A phenylalanine sits on a strand of ribosome-binding factor A from Bdellovibrionales, offering its ring to a would-be partner. That protein is our target, and our binder is a helical miniprotein of 74 residues. Every structure and outcome we discuss comes from computational prediction, not from measurement.

Here is the target: MTESHRVARIERELYQLVSEFLQYQMPEVLPAFVSVTATEVSPDLKHGRVYFRLVGDKETCAETEAALSEYRKDFQNHVAKNLKTKFCPVLKFLFGRVDQLDPVDEMLMNLKKGRKS

And here is our starting binder: MSDEELLEAIREVVRIYRRYGGDGAEAYKKIFTSYAKDDLSKNAIKKIIDSLELKDYAMAELYTMVFEEIIKRR

The phenylalanine is the target's Phe33, part of a strand surface with Val34, Ser35, Arg53 and Val55. Nearby, Asp102 leads into a target helix bearing Pro103, Val104, Asp105, Met107, Leu108 and Leu111. The binder approaches with its third and fourth helices. Mutations are always in the binder, and each trial builds on the running best.

## Trial 1: K47I and S51E

We begin on the third helix. Lys47 forms salt bridges with the target's Asp102 and Asp105 and rests against Val104, while Ser51 grazes its Arg53. Following K47I and S51E, predicted binding is greatly reduced, so we keep the starting design.

No reliable binding arrangement emerges. Isoleucine cannot pair with the aspartates, a plausible cause, though the glutamate may share the blame.

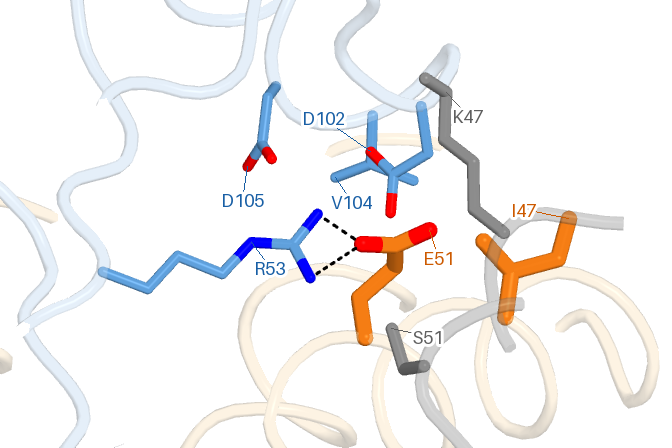
K47I and S51E near the target's Arg53, Asp102, Val104 and Asp105, with old side chains gray, new ones orange and target residues blue. Dashes in these pictures mark polar contacts in a single prediction; a bond that most other predictions lack is treated as absent in the text.

## Trial 2: A58F and M59F

On the fourth helix, Ala58 only brushes the target's Ser35, and Met59 lies against its Phe33 and Val55. The effect of A58F and M59F is a tighter predicted hold, and we carry both forward.

Phe58 covers the target's Phe33, Val34 and Ser35. Phe59 touches those too, along with Arg53, Val55 and Leu108. Broad rings probably bury this surface more completely, but we cannot divide the credit here.

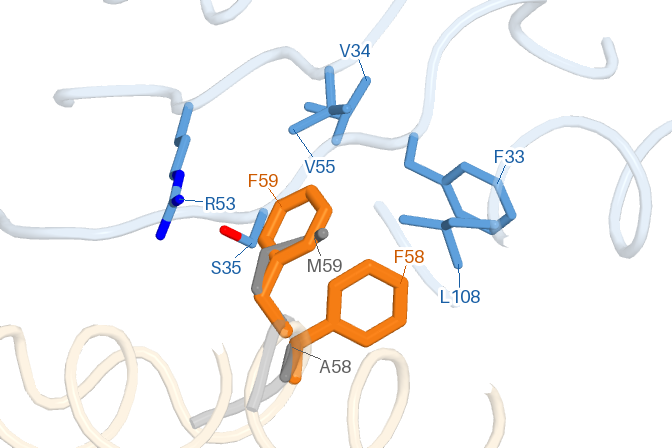
A58F and M59F beside the target's Phe33, Val34, Ser35, Arg53, Val55 and Leu108.

## Trial 3: L54R

Leu54 makes only glancing contact with the target's Thr37 and Arg53. The prediction for L54R is a gain, giving us a new running best.

Arg54 lies against the target's Arg53, positive beside positive, and the binder's Asp56 loses its salt bridge to that residue. Arginines can stack their flat ends, which might compensate, but the contacts do not really explain this gain.

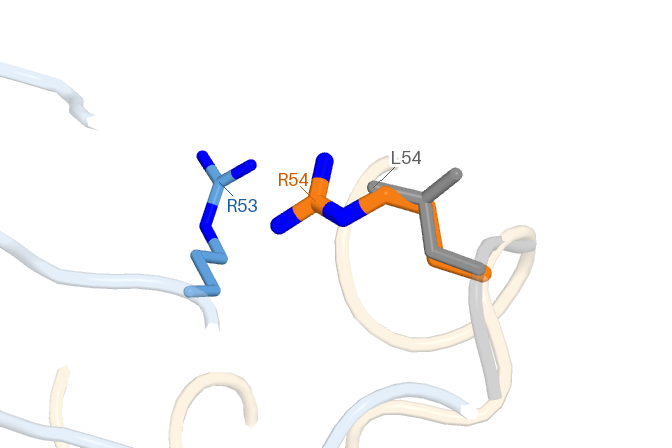
L54R beside the target's Arg53.

## Trial 4: L40M and N43L

Leu40 now touches the target's Pro103 and Met107, while Asn43 just reaches Val104. As a result of L40M and N43L, predicted affinity increases, and both stay.

Met40 settles against Pro103 and Val104, and Leu43 against Asp102 and Val104. The binder's Lys47 also nestles against Asp102, and its Val66 reaches Val104. Together, the mutations seem to enclose that nonpolar valine better.

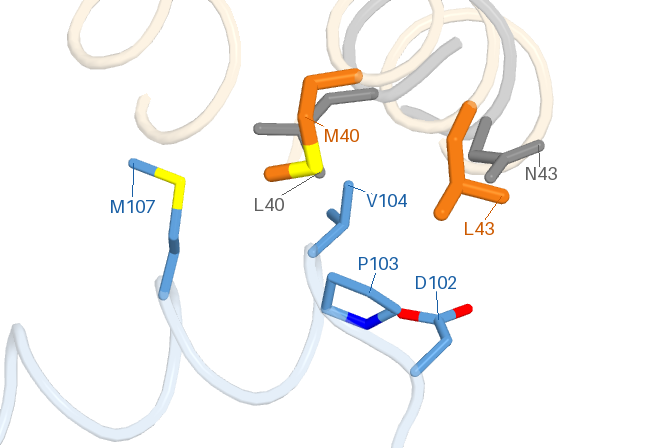
L40M and N43L with the target's Asp102, Pro103, Val104 and Met107.

## Trial 5: L43G, M65L and R73Y

Leu43 contacts the target's Asp102 and Val104, Met65 has no lasting partner, and Arg73 leans on the target's Met107. Following L43G, M65L and R73Y, predicted binding is essentially unaltered, and the running best stands.

Gly43 hardly reaches Val104, which also loses the binder's Ala44 and Val66. Leu65 skims the target's Leu111, Tyr73 makes no stable contact, and Phe59 picks up Val34. Either the lost contacts matter little or the changes offset one another.

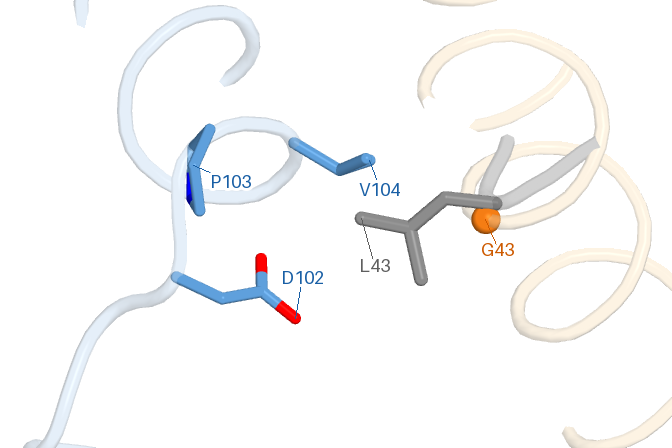
L43G near the target's Asp102, Pro103 and Val104.

## Trial 6: A25P and A27E

Ala25 and Ala27 sit on the second helix, with no regular target contact. With A25P and A27E, the modelled hold is neither tighter nor looser, and we leave them behind.

Neither new residue engages the target, which probably explains the indifference.

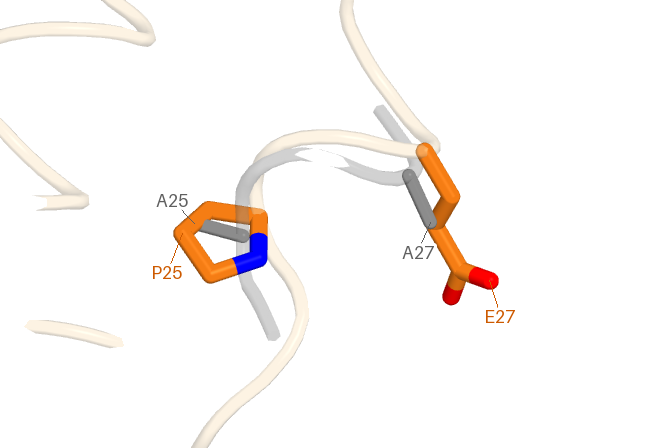
A25P and A27E, with no target residue near enough to draw.

## Trial 7: M40Q, L43R and R73N

Met40 and Leu43 flank the target's Val104, also touching Pro103 and Asp102 respectively, and Arg73 meets Met107. The predicted call for M40Q, L43R and R73N is a loss, so none is kept.

Arg43 adds a salt bridge to Asp102, but Gln40 only skims the target helix and Asn73 loses touch. The new charge pair apparently cannot make up for the packing surrendered.

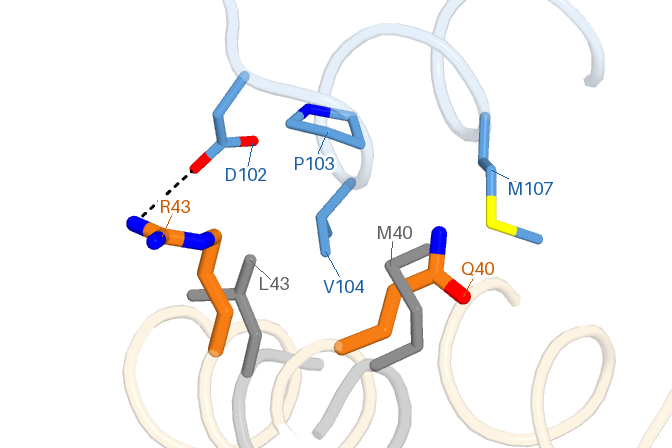
M40Q and L43R with the target's Asp102, Pro103, Val104 and Met107.

## Trial 8: F59M and I70V

Phe59 spans the target's Phe33, Ser35, Arg53 and Val55, and Ile70 touches its Met107. As a result of F59M and I70V, predicted affinity decreases sharply, and we discard both.

Met59 retains only Val55, although the binder's Phe58 gains the target's Gln23. Val70 still meets Met107, so suspicion falls mainly on the missing ring.

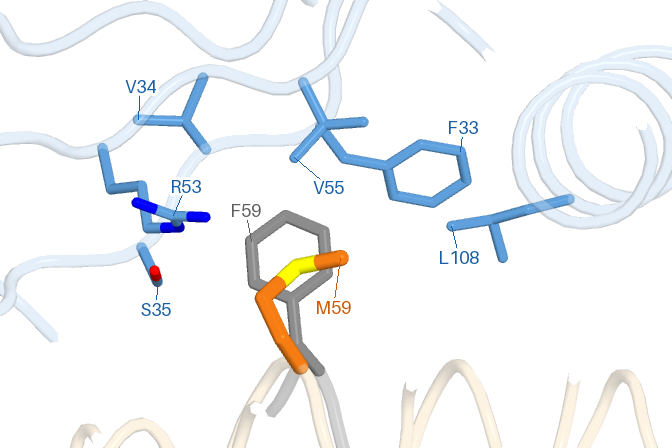
F59M facing the target's Phe33, Ser35, Arg53 and Val55.

## Trial 9: M40D, K55Q and F59M

Met40 rests on the target's Pro103 and Val104, Lys55 in a binder loop brushes its Tyr15, and Phe59 covers the strands. Following M40D, K55Q and F59M, computed binding is much reduced, and the running best remains.

Asp40 scarcely meets its nonpolar neighbours, and Gln55 still brushes Tyr15. Met59 keeps only Phe33, while Phe58 lets go of Val34 and Ser35. Packing thins on both helix and strands, and either could contribute.

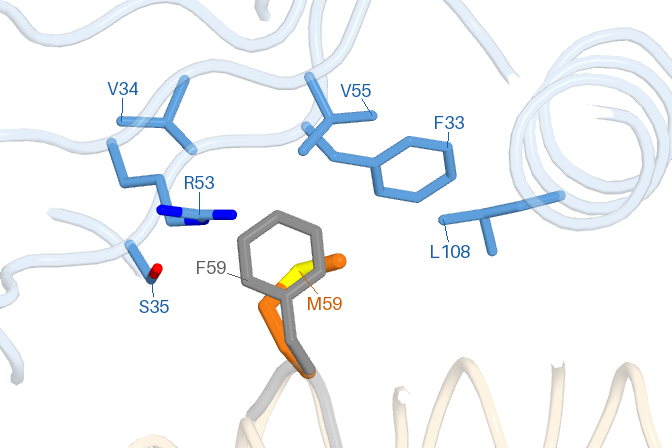
F59M with the target's Phe33, Val34, Ser35 and Val55.

## Trial 10: F59E and L62H

Phe59 shares the target's Phe33 with Leu62, which also contacts the target's Leu108. The effect of F59E and L62H is a far looser predicted hold, so we drop them.

The binder has no dependable placement. Burying charged or polar groups against this greasy surface likely costs too much lost hydration.

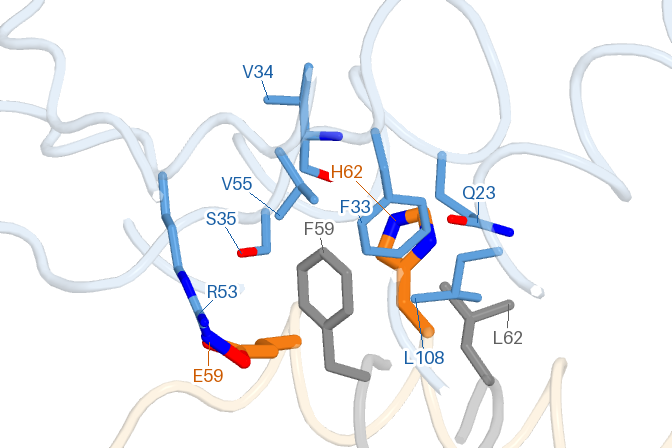
F59E and L62H near the target's Phe33, Val55 and Leu108.

## Trial 11: K46E

Lys46, on the third helix, has no persistent target contact. The prediction for K46E is no real change, and we keep the lysine.

Glu46 is equally unengaged. Although it adjoins the binder's salt-bridging Lys47, its charge seems unimportant.

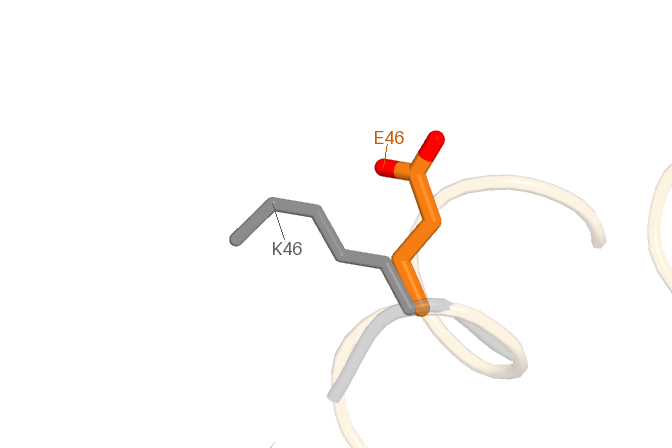
K46E, with no target residue close enough to show.

## Trial 12: E53D, M65E and V66A

The binder's Glu53 and Met65 have no regular partners, while Val66 touches the target's Val104, Met107 and Leu108. As a result of E53D, M65E and V66A, predicted affinity increases, and all three enter the running best.

Asp53 and Glu65 stay clear of the target, and Ala66 contacts only Leu108. A smaller side chain might let the helices seat more comfortably, but the contacts offer no clear explanation, and no mutation is isolated.

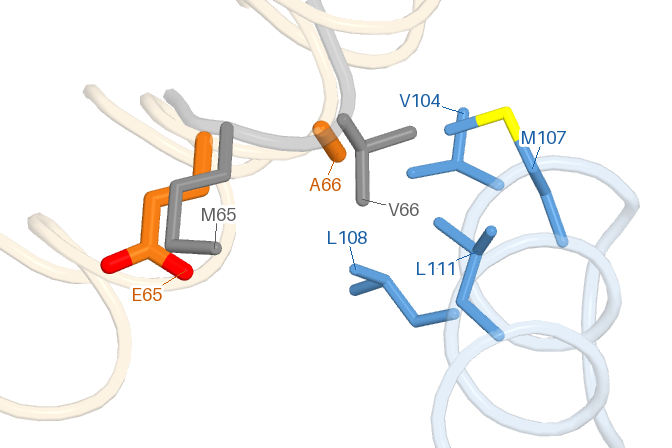
V66A and M65E near the target's Val104, Met107, Leu108 and Leu111.

## Trial 13: L62M and E69Q

Leu62 bridges the target's Phe33 and Leu108, and Glu69 lies along its Met107 and Leu111. Following L62M and E69Q, predicted binding is reduced, and neither is retained.

Met62 keeps the same partners, but Gln69 loses Met107 and Ala66 loses Leu108. Even these conservative swaps appear to loosen the fit along the target helix.

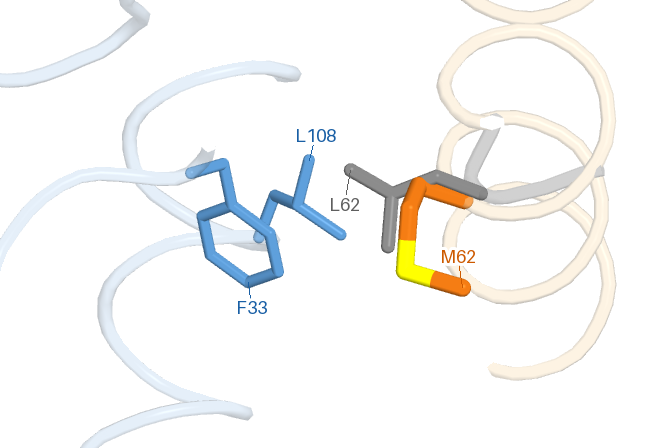
L62M beside the target's Phe33 and Leu108.

## Trial 14: M40E and R54K

Met40 covers the target's Pro103 and Val104, and Arg54 leans on its Arg53. With M40E and R54K, the modelled hold is looser, so the running best stands.

Glu40 makes only faint contact. Lys54 keeps the like charge near Arg53 without the packing. Both losses could matter, and the return of the binder's Asp56 salt bridge does not rescue the design.

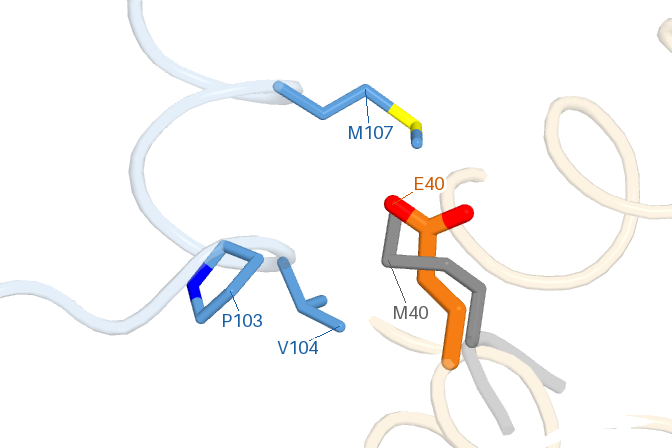
M40E near the target's Pro103, Val104 and Met107.

## Trial 15: A44L and R54L

Ala44 sits against the target's Val104, and Arg54 against its Arg53. The predicted call for A44L and R54L is a large loss, and we keep neither.

Leu54 merely grazes Arg53, though the Asp56 salt bridge returns. Leu44 still touches Val104, but the binder's Ala66 and Glu69 come away from the target helix. Extra bulk may be wedging the partners apart, on top of undoing the earlier gain at position 54.

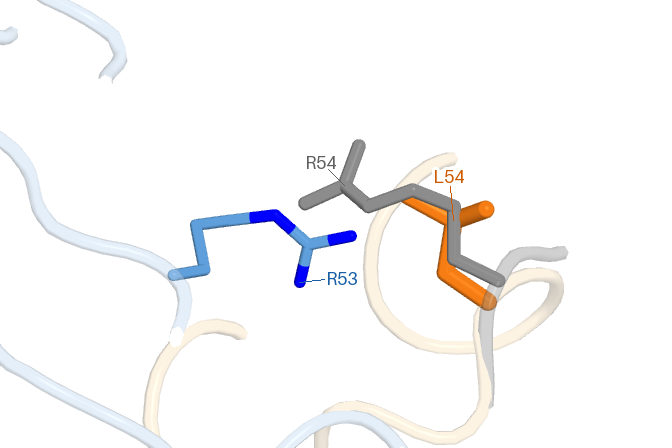
R54L beside the target's Arg53.

## Trial 16: F59L

Phe59 reaches across the target's Phe33, Ser35, Arg53 and Val55. As a result of F59L, predicted affinity decreases steeply, and the phenylalanine stays.

Leu59 touches only Val55, and the binder's Arg54 no longer rests on the target's Arg53. This mutation comes alone, so we can infer that being hydrophobic is not enough here: the ring's breadth seems to matter.

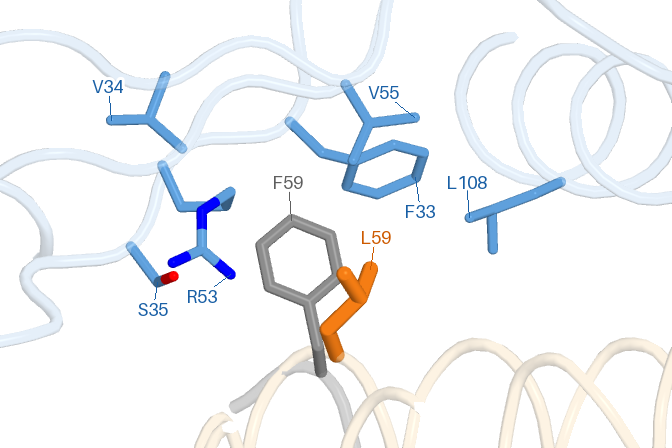
F59L facing the target's Phe33, Ser35, Arg53 and Val55.

## What this target wants

The best design comes from trial 12, carrying L40M, N43L, E53D, L54R, A58F, M59F, M65E and V66A. It is predicted to bind far better than the start, with a confidently modelled interface.

Here is its sequence: MSDEELLEAIREVVRIYRRYGGDGAEAYKKIFTSYAKDDMSKLAIKKIIDSLDRKDYFFAELYTEAFEEIIKRR

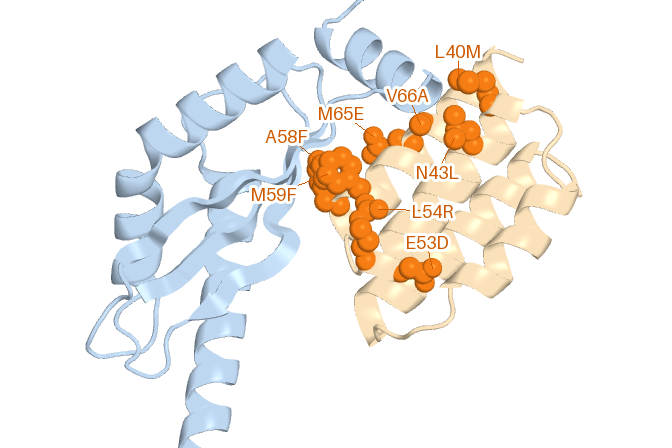
The final complex, with the target pale blue, the binder pale orange and side chains that differ from the start as orange spheres.

Over the target's Phe33 and its neighbours, the predictions favor phenylalanine at binder position 59, accompanied by Phe58 and Leu62. Beside the target's Arg53, they favor arginine at 54, despite the like charge.

Along the target helix, they favor methionine at 40, a small residue at 44 and perhaps 66, and Lys47 pairing with the target's Asp102 and Asp105, though these preferences rest on combined mutations. Leucine at 43 fits but may be dispensable. The binder's Glu69 and Ile70 line the target's Met107. Its Asp56 and Tyr63, never varied, hydrogen-bond to the target's Ser35 and Asp105 respectively.

The predictions argue against smaller or charged residues at 59, polar ones at 40, bulk at 44, and trading close packing for a salt bridge.